# Recognition of a hemerythrin domain by a helical minibinder

Aromatic side chains on a protein surface offer something to bury, but covering them also strips water from neighboring polar groups, which then need new partners. This is the problem posed by a site on a bacterial hemerythrin domain-containing protein, where phenylalanine, tryptophan and methionine lie among serines, acidic residues and accessible backbone.

Target sequence: MEDPMCDHCGCREYPPIAELSADHVEILALAEQLATATRHGTPVDAAGRDRLRSLLEVHAAKEEVGLYPLLIAQMGEQADAYSHLEEEHRDIARAIDAGCFEHHAFYALQRHVEEEEEILFSSALFWFDGDTWDELEAVHRGLPSSPTDVG

Starting minibinder: SNETAEEYIERVKRKFRKAKAKGGAGISVDVIFEPVRQALKRRYGFTDEEIEEVLEQVREILR

This is the structural model for those sequences.
């Protein structure tokens, strides 16, 4: 458990952040497998690619419908504050759909996740009150609870 | 939203007072100040000098 985040403990009080973080771990693991196959010129695991694509789609929806607009509202930011992250979701999806995943695409995904983990999650812990957390949780509940169920 | 600059600034200060009361652990001032700068500049039309004056008031809360 990180001391900088212990006063709220996302794993205890903030399940939506724990859920998004868990998504990031699985997305990165699957994307790394795809990038490795691409780098070595070996056949891509189609089931792994399809799972990654489905997981990314649900994950991106949680962020684009929930986290990003709620952050914008709470911080007083412009509506386009996170449009670069939304565009990155589209870019990553296109790279997955292309059937190969170059190392620069995997690196871009890593930086995307790093920005969300270091900047956006920290911002949510600071800006969100209990009502905002309830709204974010409701968004997550309105989406598929497990990526394996979409397959 | 109908939130005035003064109301926004007071809400920001309240969030920092709450964070200070919890011991302030885990707050990156740079991460939090940047959105405040952007909101003051783009939404409320503050000059850079006016923004830094507000941020200094916020830093006083954390001291």
């Amino acid at each position: 458990m990180e001391d900088p985040m212990c006063d709220h403990c996302g794993c205890r009080e903030y399940p939506p952040i724990a859920e998004l973080s868990a998504d990031h771990v699985e997305i990165l693991a699957l994307a790394e497998q795809l990038a490795t196959a691409t780098r070595h010129g070996t056949p891509v695991d189609a089931a792994g690619r399809d799972r990654l694509r489905s997981l990314l789609e649900v994950h991106a929806a949680k962020e684009e419908v929930g986290l990003y607009p709620l952050l914008i509202a709470q911080m007083g930011e412009q509506a386009d504050a996170y449009s670069h992250l939304e565009e990155e979701h589209r870019d990553i999806a296109r790279a997955i759909d292309a059937g190969c995943f170059e190392h620069h695409a995997f690196y871009a995904l890593q930086r995307h996740v790093e920005e969300e983990e270091e900047i956006l999650f920290s911002s949510a812990l600071f800006w969100f009150d209990g009502d905002t957390w309830d709204e974010l949780e409701a968004v997550h509940r309105g989406l598929p609870s497990s990526p394996t169920d979409v397959g | 939203s109908n939130e005035t600059a003064e109301e926004y600034i007071e809400r920001v200060k309240r969030k920092f007072r709450k964070a200070k009361a919890k011991g302030g652990a885990g707050i990156s001032v740079d991460v939090i100040f940047e959105p405040v700068r952007q909101a003051l500049k783009r939404r409320y039309g503050f000059t850079d000098e006016e923004i830094e004056e507000v941020l200094e008031q916020v830093r006083e809360i954390l001291r």

Every structure here is a computed model, and every effect on binding is predicted from such models rather than measured. The 63-residue binder meets the target through its first two helices and the loop between them. Each variant is built on the best design so far, the incumbent, and compared with it.

## R11Q

Carrying R11Q, the modelled complex appears far less stable than the starting one. Binder Arg11, in helix 1, hydrogen-bonds to the backbone of target Gln74. Glutamine is shorter and uncharged and may not sustain that link, although the variant cannot be placed reliably enough to tell. Arg11 stays.

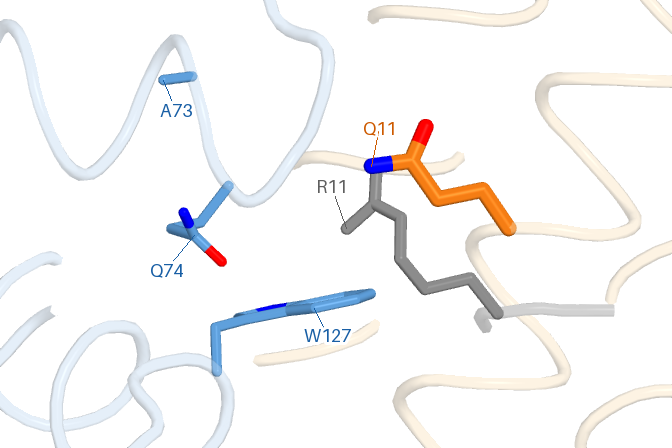
R11Q near target Ala73, Gln74 and Trp127, with the old side chain gray, the new one orange and target residues blue. These views use one predicted model apiece and draw its polar contacts as dashes; the discussion ignores those that don't recur across predictions.

## V12A

For predicted binding, V12A is strongly detrimental. Binder Val12, in helix 1, rests against target Trp127, and with alanine no dependable arrangement emerges. A lone methyl group probably covers too little of the indole ring. Valine is retained.

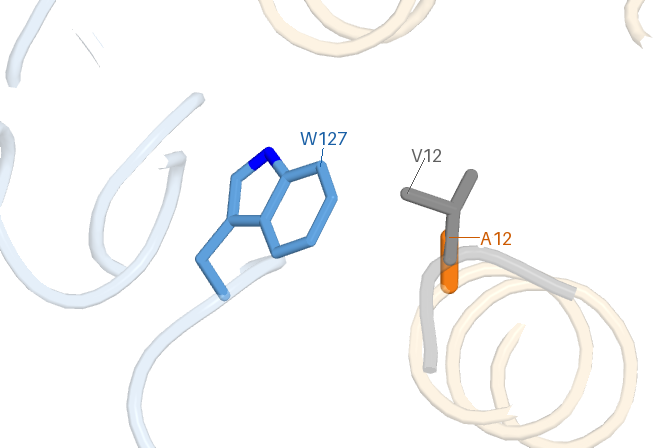
V12A beside target Trp127.

## I32W

In the models, the I32W variant binds much less favorably than the incumbent. Binder Ile32, in helix 2, lies against target Phe126, whereas the tryptophan variant finds no convincing fit. The likely difficulty is excess bulk beside the target's ring, and isoleucine stays.

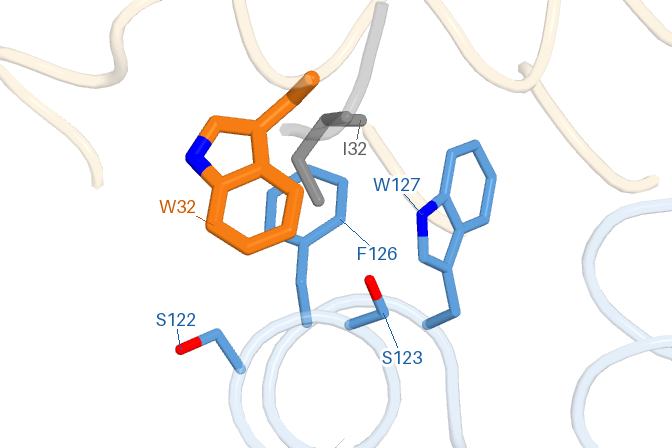
I32W with target Ser122, Ser123, Phe126 and Trp127.

## P35I

In mutant P35I, computed binding is greatly diminished. Binder Pro35, in helix 2, touches target Met75 and Glu77. With isoleucine the binder's placement becomes uncertain, suggesting that a branched, purely nonpolar side chain suits this partly polar spot poorly. The mutation is dropped.

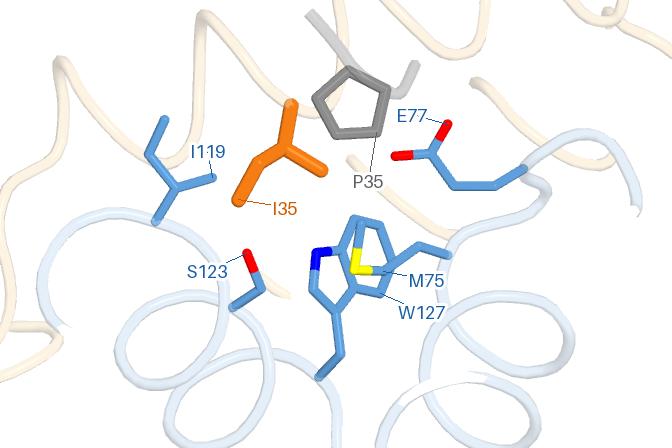
P35I among target Met75, Glu77, Ile119, Ser123 and Trp127.

## Q57E

With Q57E, the predicted complex appears less stable than the incumbent's. Neither residue at this helix 3 position keeps contact with the target, yet binder Val31 parts from target Ile119, and binder Ala39 from target Gly76. The contacts do not reveal how the added charge causes this. Gln57 remains.

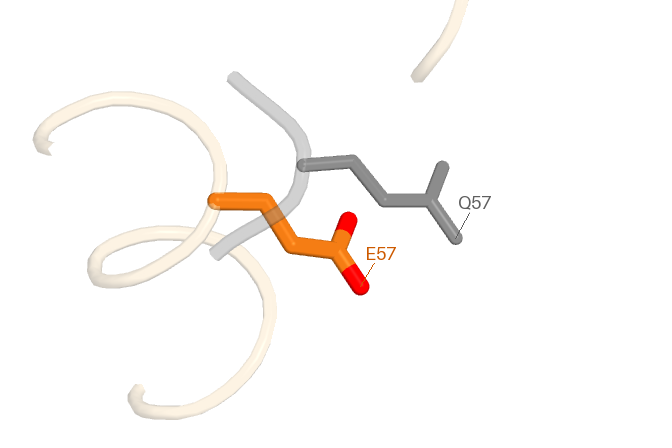
Q57E, with no target residue near enough to draw.

## K18E

K18E is predicted to benefit binding. Neither lysine nor glutamate at this helix 1 position engages the target steadily. Nearby, however, binder Lys15 gains a hydrogen bond to the backbone of target Phe126, while binder Ala25 and Ile27 meet target Phe126 and Ser122, respectively. Reversing a charge in this lysine-rich stretch may ease internal repulsion and help the helix and loop settle. The variant becomes the incumbent.

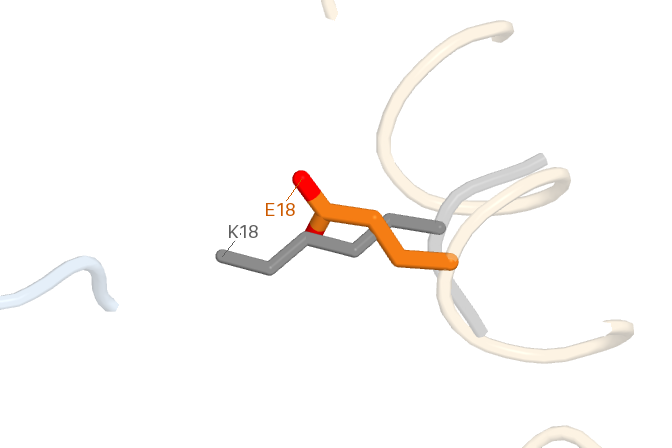
K18E, with no target residue within drawing range.

## S28D

The modelled S28D variant binds far less favorably than the incumbent. Neither version of this loop residue holds a lasting target contact, but the binder moves. Its Ile32 reaches target Ser122, while the contacts gained with K18E disappear. Aspartate may alter the loop's shape or be repelled by the acidic target. Ser28 is kept.

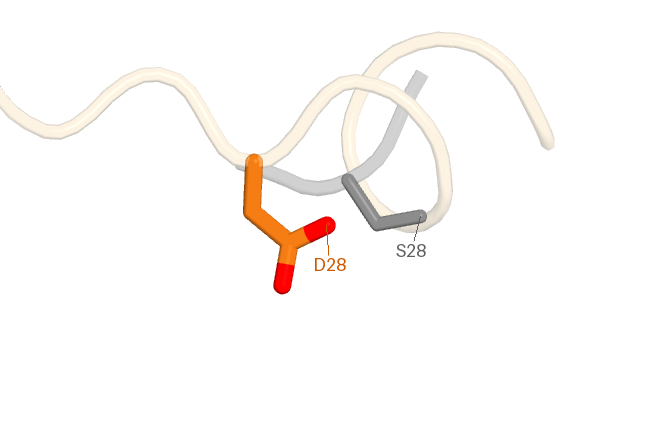
S28D, with no target residue close enough to show.

## A25G

In mutant A25G, expected binding is diminished. Ala25, in the binder's loop, leans on target Phe126, and glycine gives up that contact. Binder Lys15 also loses its bond to the target's Phe126 backbone, and binder Ile27 leaves target Ser122. Removing the methyl group plausibly both reduces packing and loosens the loop. Alanine stays.

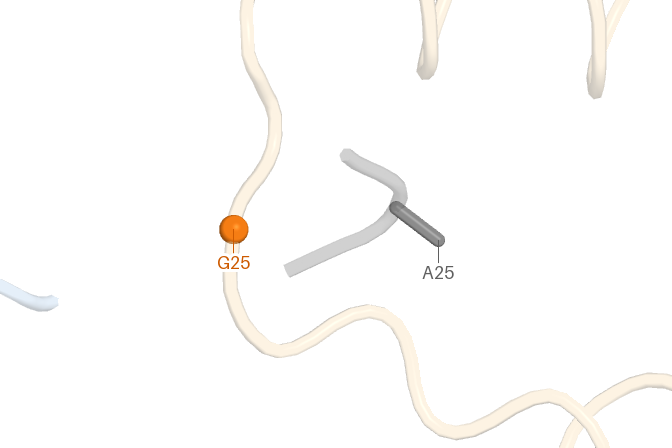
A25G, with the old binder superimposed on the new pose and no target residue near enough to draw.

## R43N

Carrying R43N, the computed complex appears less stable than the incumbent's. Binder Arg43, in helix 2, only grazes target Gly76, whereas asparagine hydrogen-bonds to that residue's backbone. The contacts therefore do not explain the decline, though losing a positive charge near an acidic surface might. Arg43 is retained.

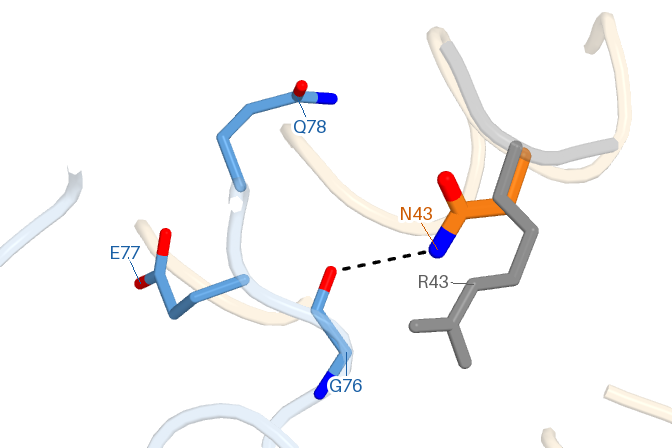
R43N beside target Gly76, Glu77 and Gln78.

## P35Q

For predicted binding, P35Q is highly beneficial. Glutamine at this helix 2 position keeps proline's contact with target Met75, gives up target Glu77, and hydrogen-bonds to target Ser123 and Trp127.

The binder resettles, bringing its Tyr8 against target Trp127 and its Ile27 against target Leu125 and Phe126. In exchange, binder Tyr8 and Lys15 release the backbones of target Met75 and Phe126, respectively, and binder Ala25 leaves that phenylalanine. The contrast with isoleucine suggests that the amide satisfies polar groups that a hydrocarbon could only cover. P35Q joins K18E in the incumbent.

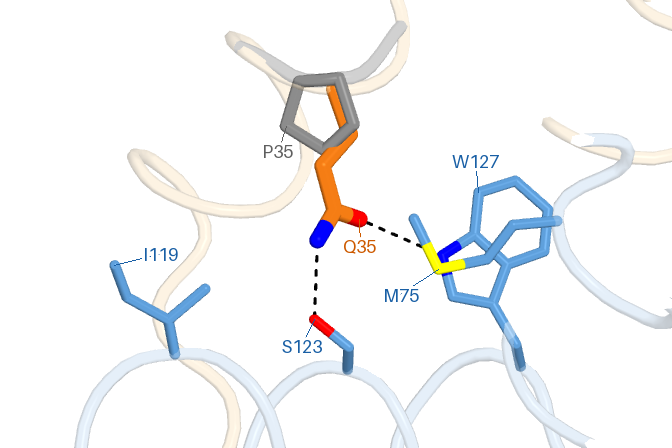
P35Q with target Met75, Ile119, Ser123 and Trp127, the old binder overlaid on the new pose.

## N2P

In the models, the N2P variant binds more favorably than the incumbent. Position 2 precedes helix 1 and has no persistent target contact in either form. Elsewhere, binder Lys15 gains a hydrogen bond to the backbone of target Phe128, the backbone of binder Gly26 bonds to target Ser122, and binder Ala19 leaves target Phe126. Proline may steady the start of the helix, but any such effect is indirect. N2P is carried forward.

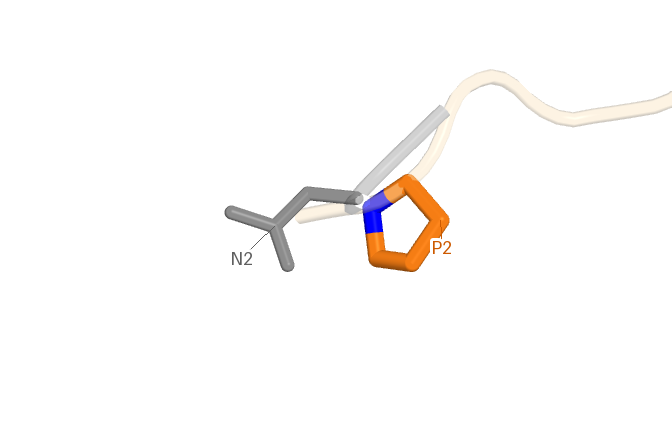
N2P, with no target residue close enough to appear.

## F16L

In mutant F16L, predicted binding is sharply diminished. Leucine at this helix 1 position still touches target Phe126, as phenylalanine does, but the binder sits differently. Its Arg11 loses packing against target Trp127, its Lys15 loses the bond to that residue's backbone, and its Ile27 leaves target Leu125.

Renewed contacts from binder Tyr8 to the target's Met75 backbone, and from binder Ala19 and Ala25 to target Phe126, do not compensate. Pairing the aromatic rings seems to set the alignment of the wider interface, and Phe16 stays.

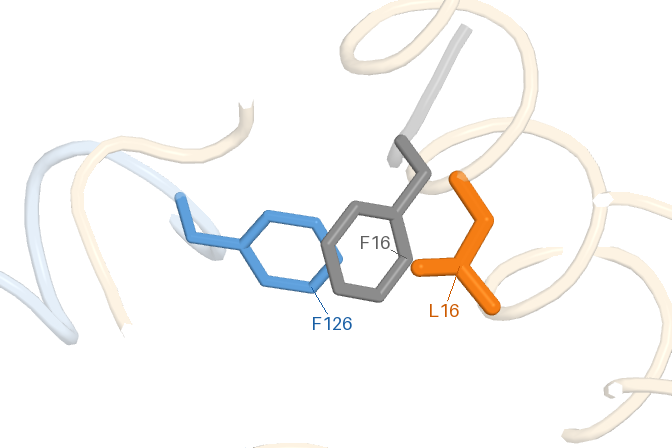
F16L against target Phe126.

## G26H

With G26H, the modelled complex appears much less stable than the incumbent's. Gly26, in the binder's loop, hydrogen-bonds through its backbone to target Ser122, while histidine lies against target Leu125 instead. As the binder repositions, its Val36 meets target Trp127, but its Ile27 loses target Leu125 and its Ser28 backbone releases target Ser122. A bulky side chain probably prevents the loop's close approach. Glycine is kept.

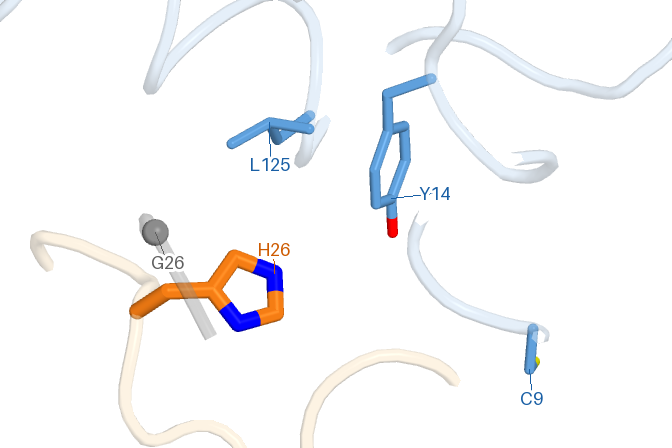
G26H near target Cys9, Tyr14 and Leu125.

## Q35Y

Q35Y is computed to be detrimental to binding. Tyrosine at this helix 2 position contacts target Met75, Glu77 and Trp127, hydrogen-bonding to Glu77 and the Met75 backbone. However, glutamine's bonds to target Ser123 and Trp127 vanish, as does the bond from binder Lys15 to the target's Phe128 backbone. Matching particular polar partners apparently matters more than spreading over the surface. Gln35 remains.

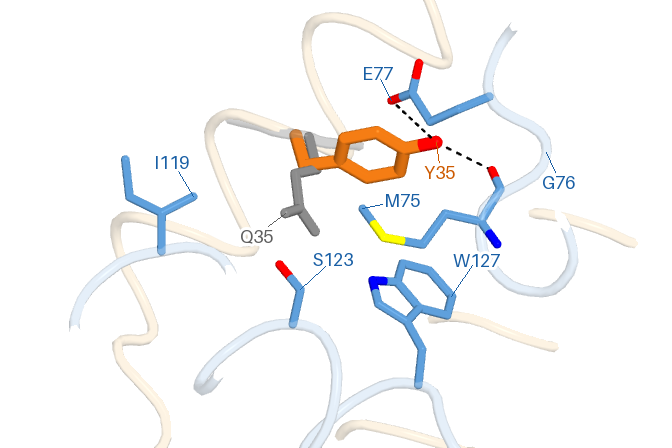
Q35Y among target Met75, Gly76, Glu77, Ile119, Ser123 and Trp127.

## A25E

The A25E variant is predicted to bind about as favorably as the incumbent. Ala25, in the binder's loop, now rests on target Cys9, whereas glutamate merely brushes target Leu125. Binder Lys15 also loses its bond to the backbone of target Phe128. The position seems to have room for a longer side chain, perhaps facing solvent, but the incumbent keeps alanine.

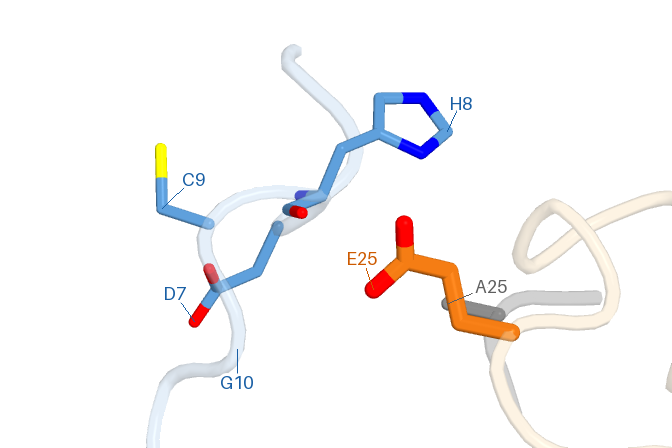
A25E near target Asp7, His8, Cys9 and Gly10.

## Y8R

In mutant Y8R, modelled binding is diminished. Binder Tyr8, in helix 1, lies against target Trp127. Arginine instead hydrogen-bonds to the backbone of target Met75, while binder Arg43 loses its own bond there. The mutation thus seems to sacrifice aromatic packing merely to exchange one donor for another. Tyr8 stays.

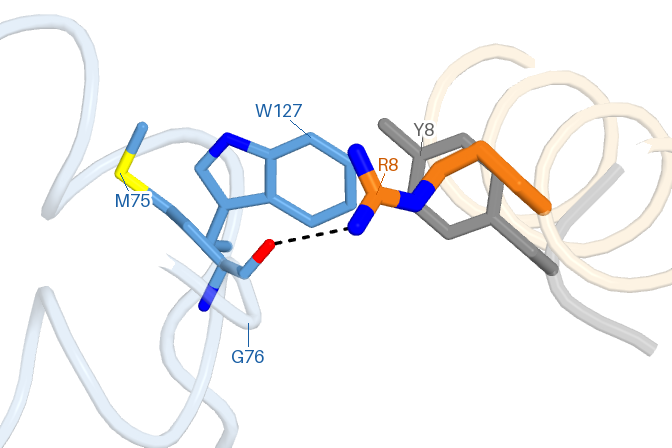
Y8R with target Met75, Gly76 and Trp127.

## The resulting design

The best design overall is N2P/K18E/P35Q. It is predicted to bind far more favorably than the starting minibinder, and its interface is modelled with confidence.

Final sequence: SPETAEEYIERVKRKFREAKAKGGAGISVDVIFEQVRQALKRRYGFTDEEIEEVLEQVREILR

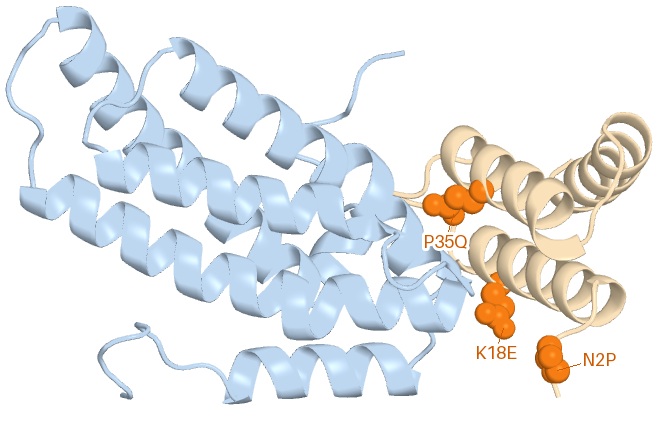
The final complex, with the target pale blue, the binder pale orange and the N2P/K18E/P35Q side chains as orange spheres.

## What this target wants from a binder

The predictions favor a closely fitted nonpolar surface around target Phe126 and Trp127. Binder Phe16, Ile27 and Ile32 enclose the phenylalanine, binder Tyr8 and Val12 cover the tryptophan, and binder Val31 extends the patch to target Ile119. Aromatic rings are preferred at binder positions 8 and 16, and medium-sized aliphatic side chains at 12 and 32.

Specific hydrogen bonds complete the fit. The clearest preference is for glutamine at binder position 35, pairing with target Ser123 and Trp127. Long basic side chains at binder positions 11, 15 and 43 reach the target's backbone, while the backbones of binder Gly26 and Ser28 engage target Ser122. Binder Pro2 and Glu18 appear to help indirectly.

The models disfavor shrinking binder Val12 or Phe16, enlarging Ile32, and replacing Arg11 or Arg43 with shorter amides. They also argue against isoleucine or tyrosine at binder position 35, glutamate at 57, and, in the loop, glycine at 25, histidine at 26 or aspartate at 28. A new contact is best judged together with the contacts it displaces.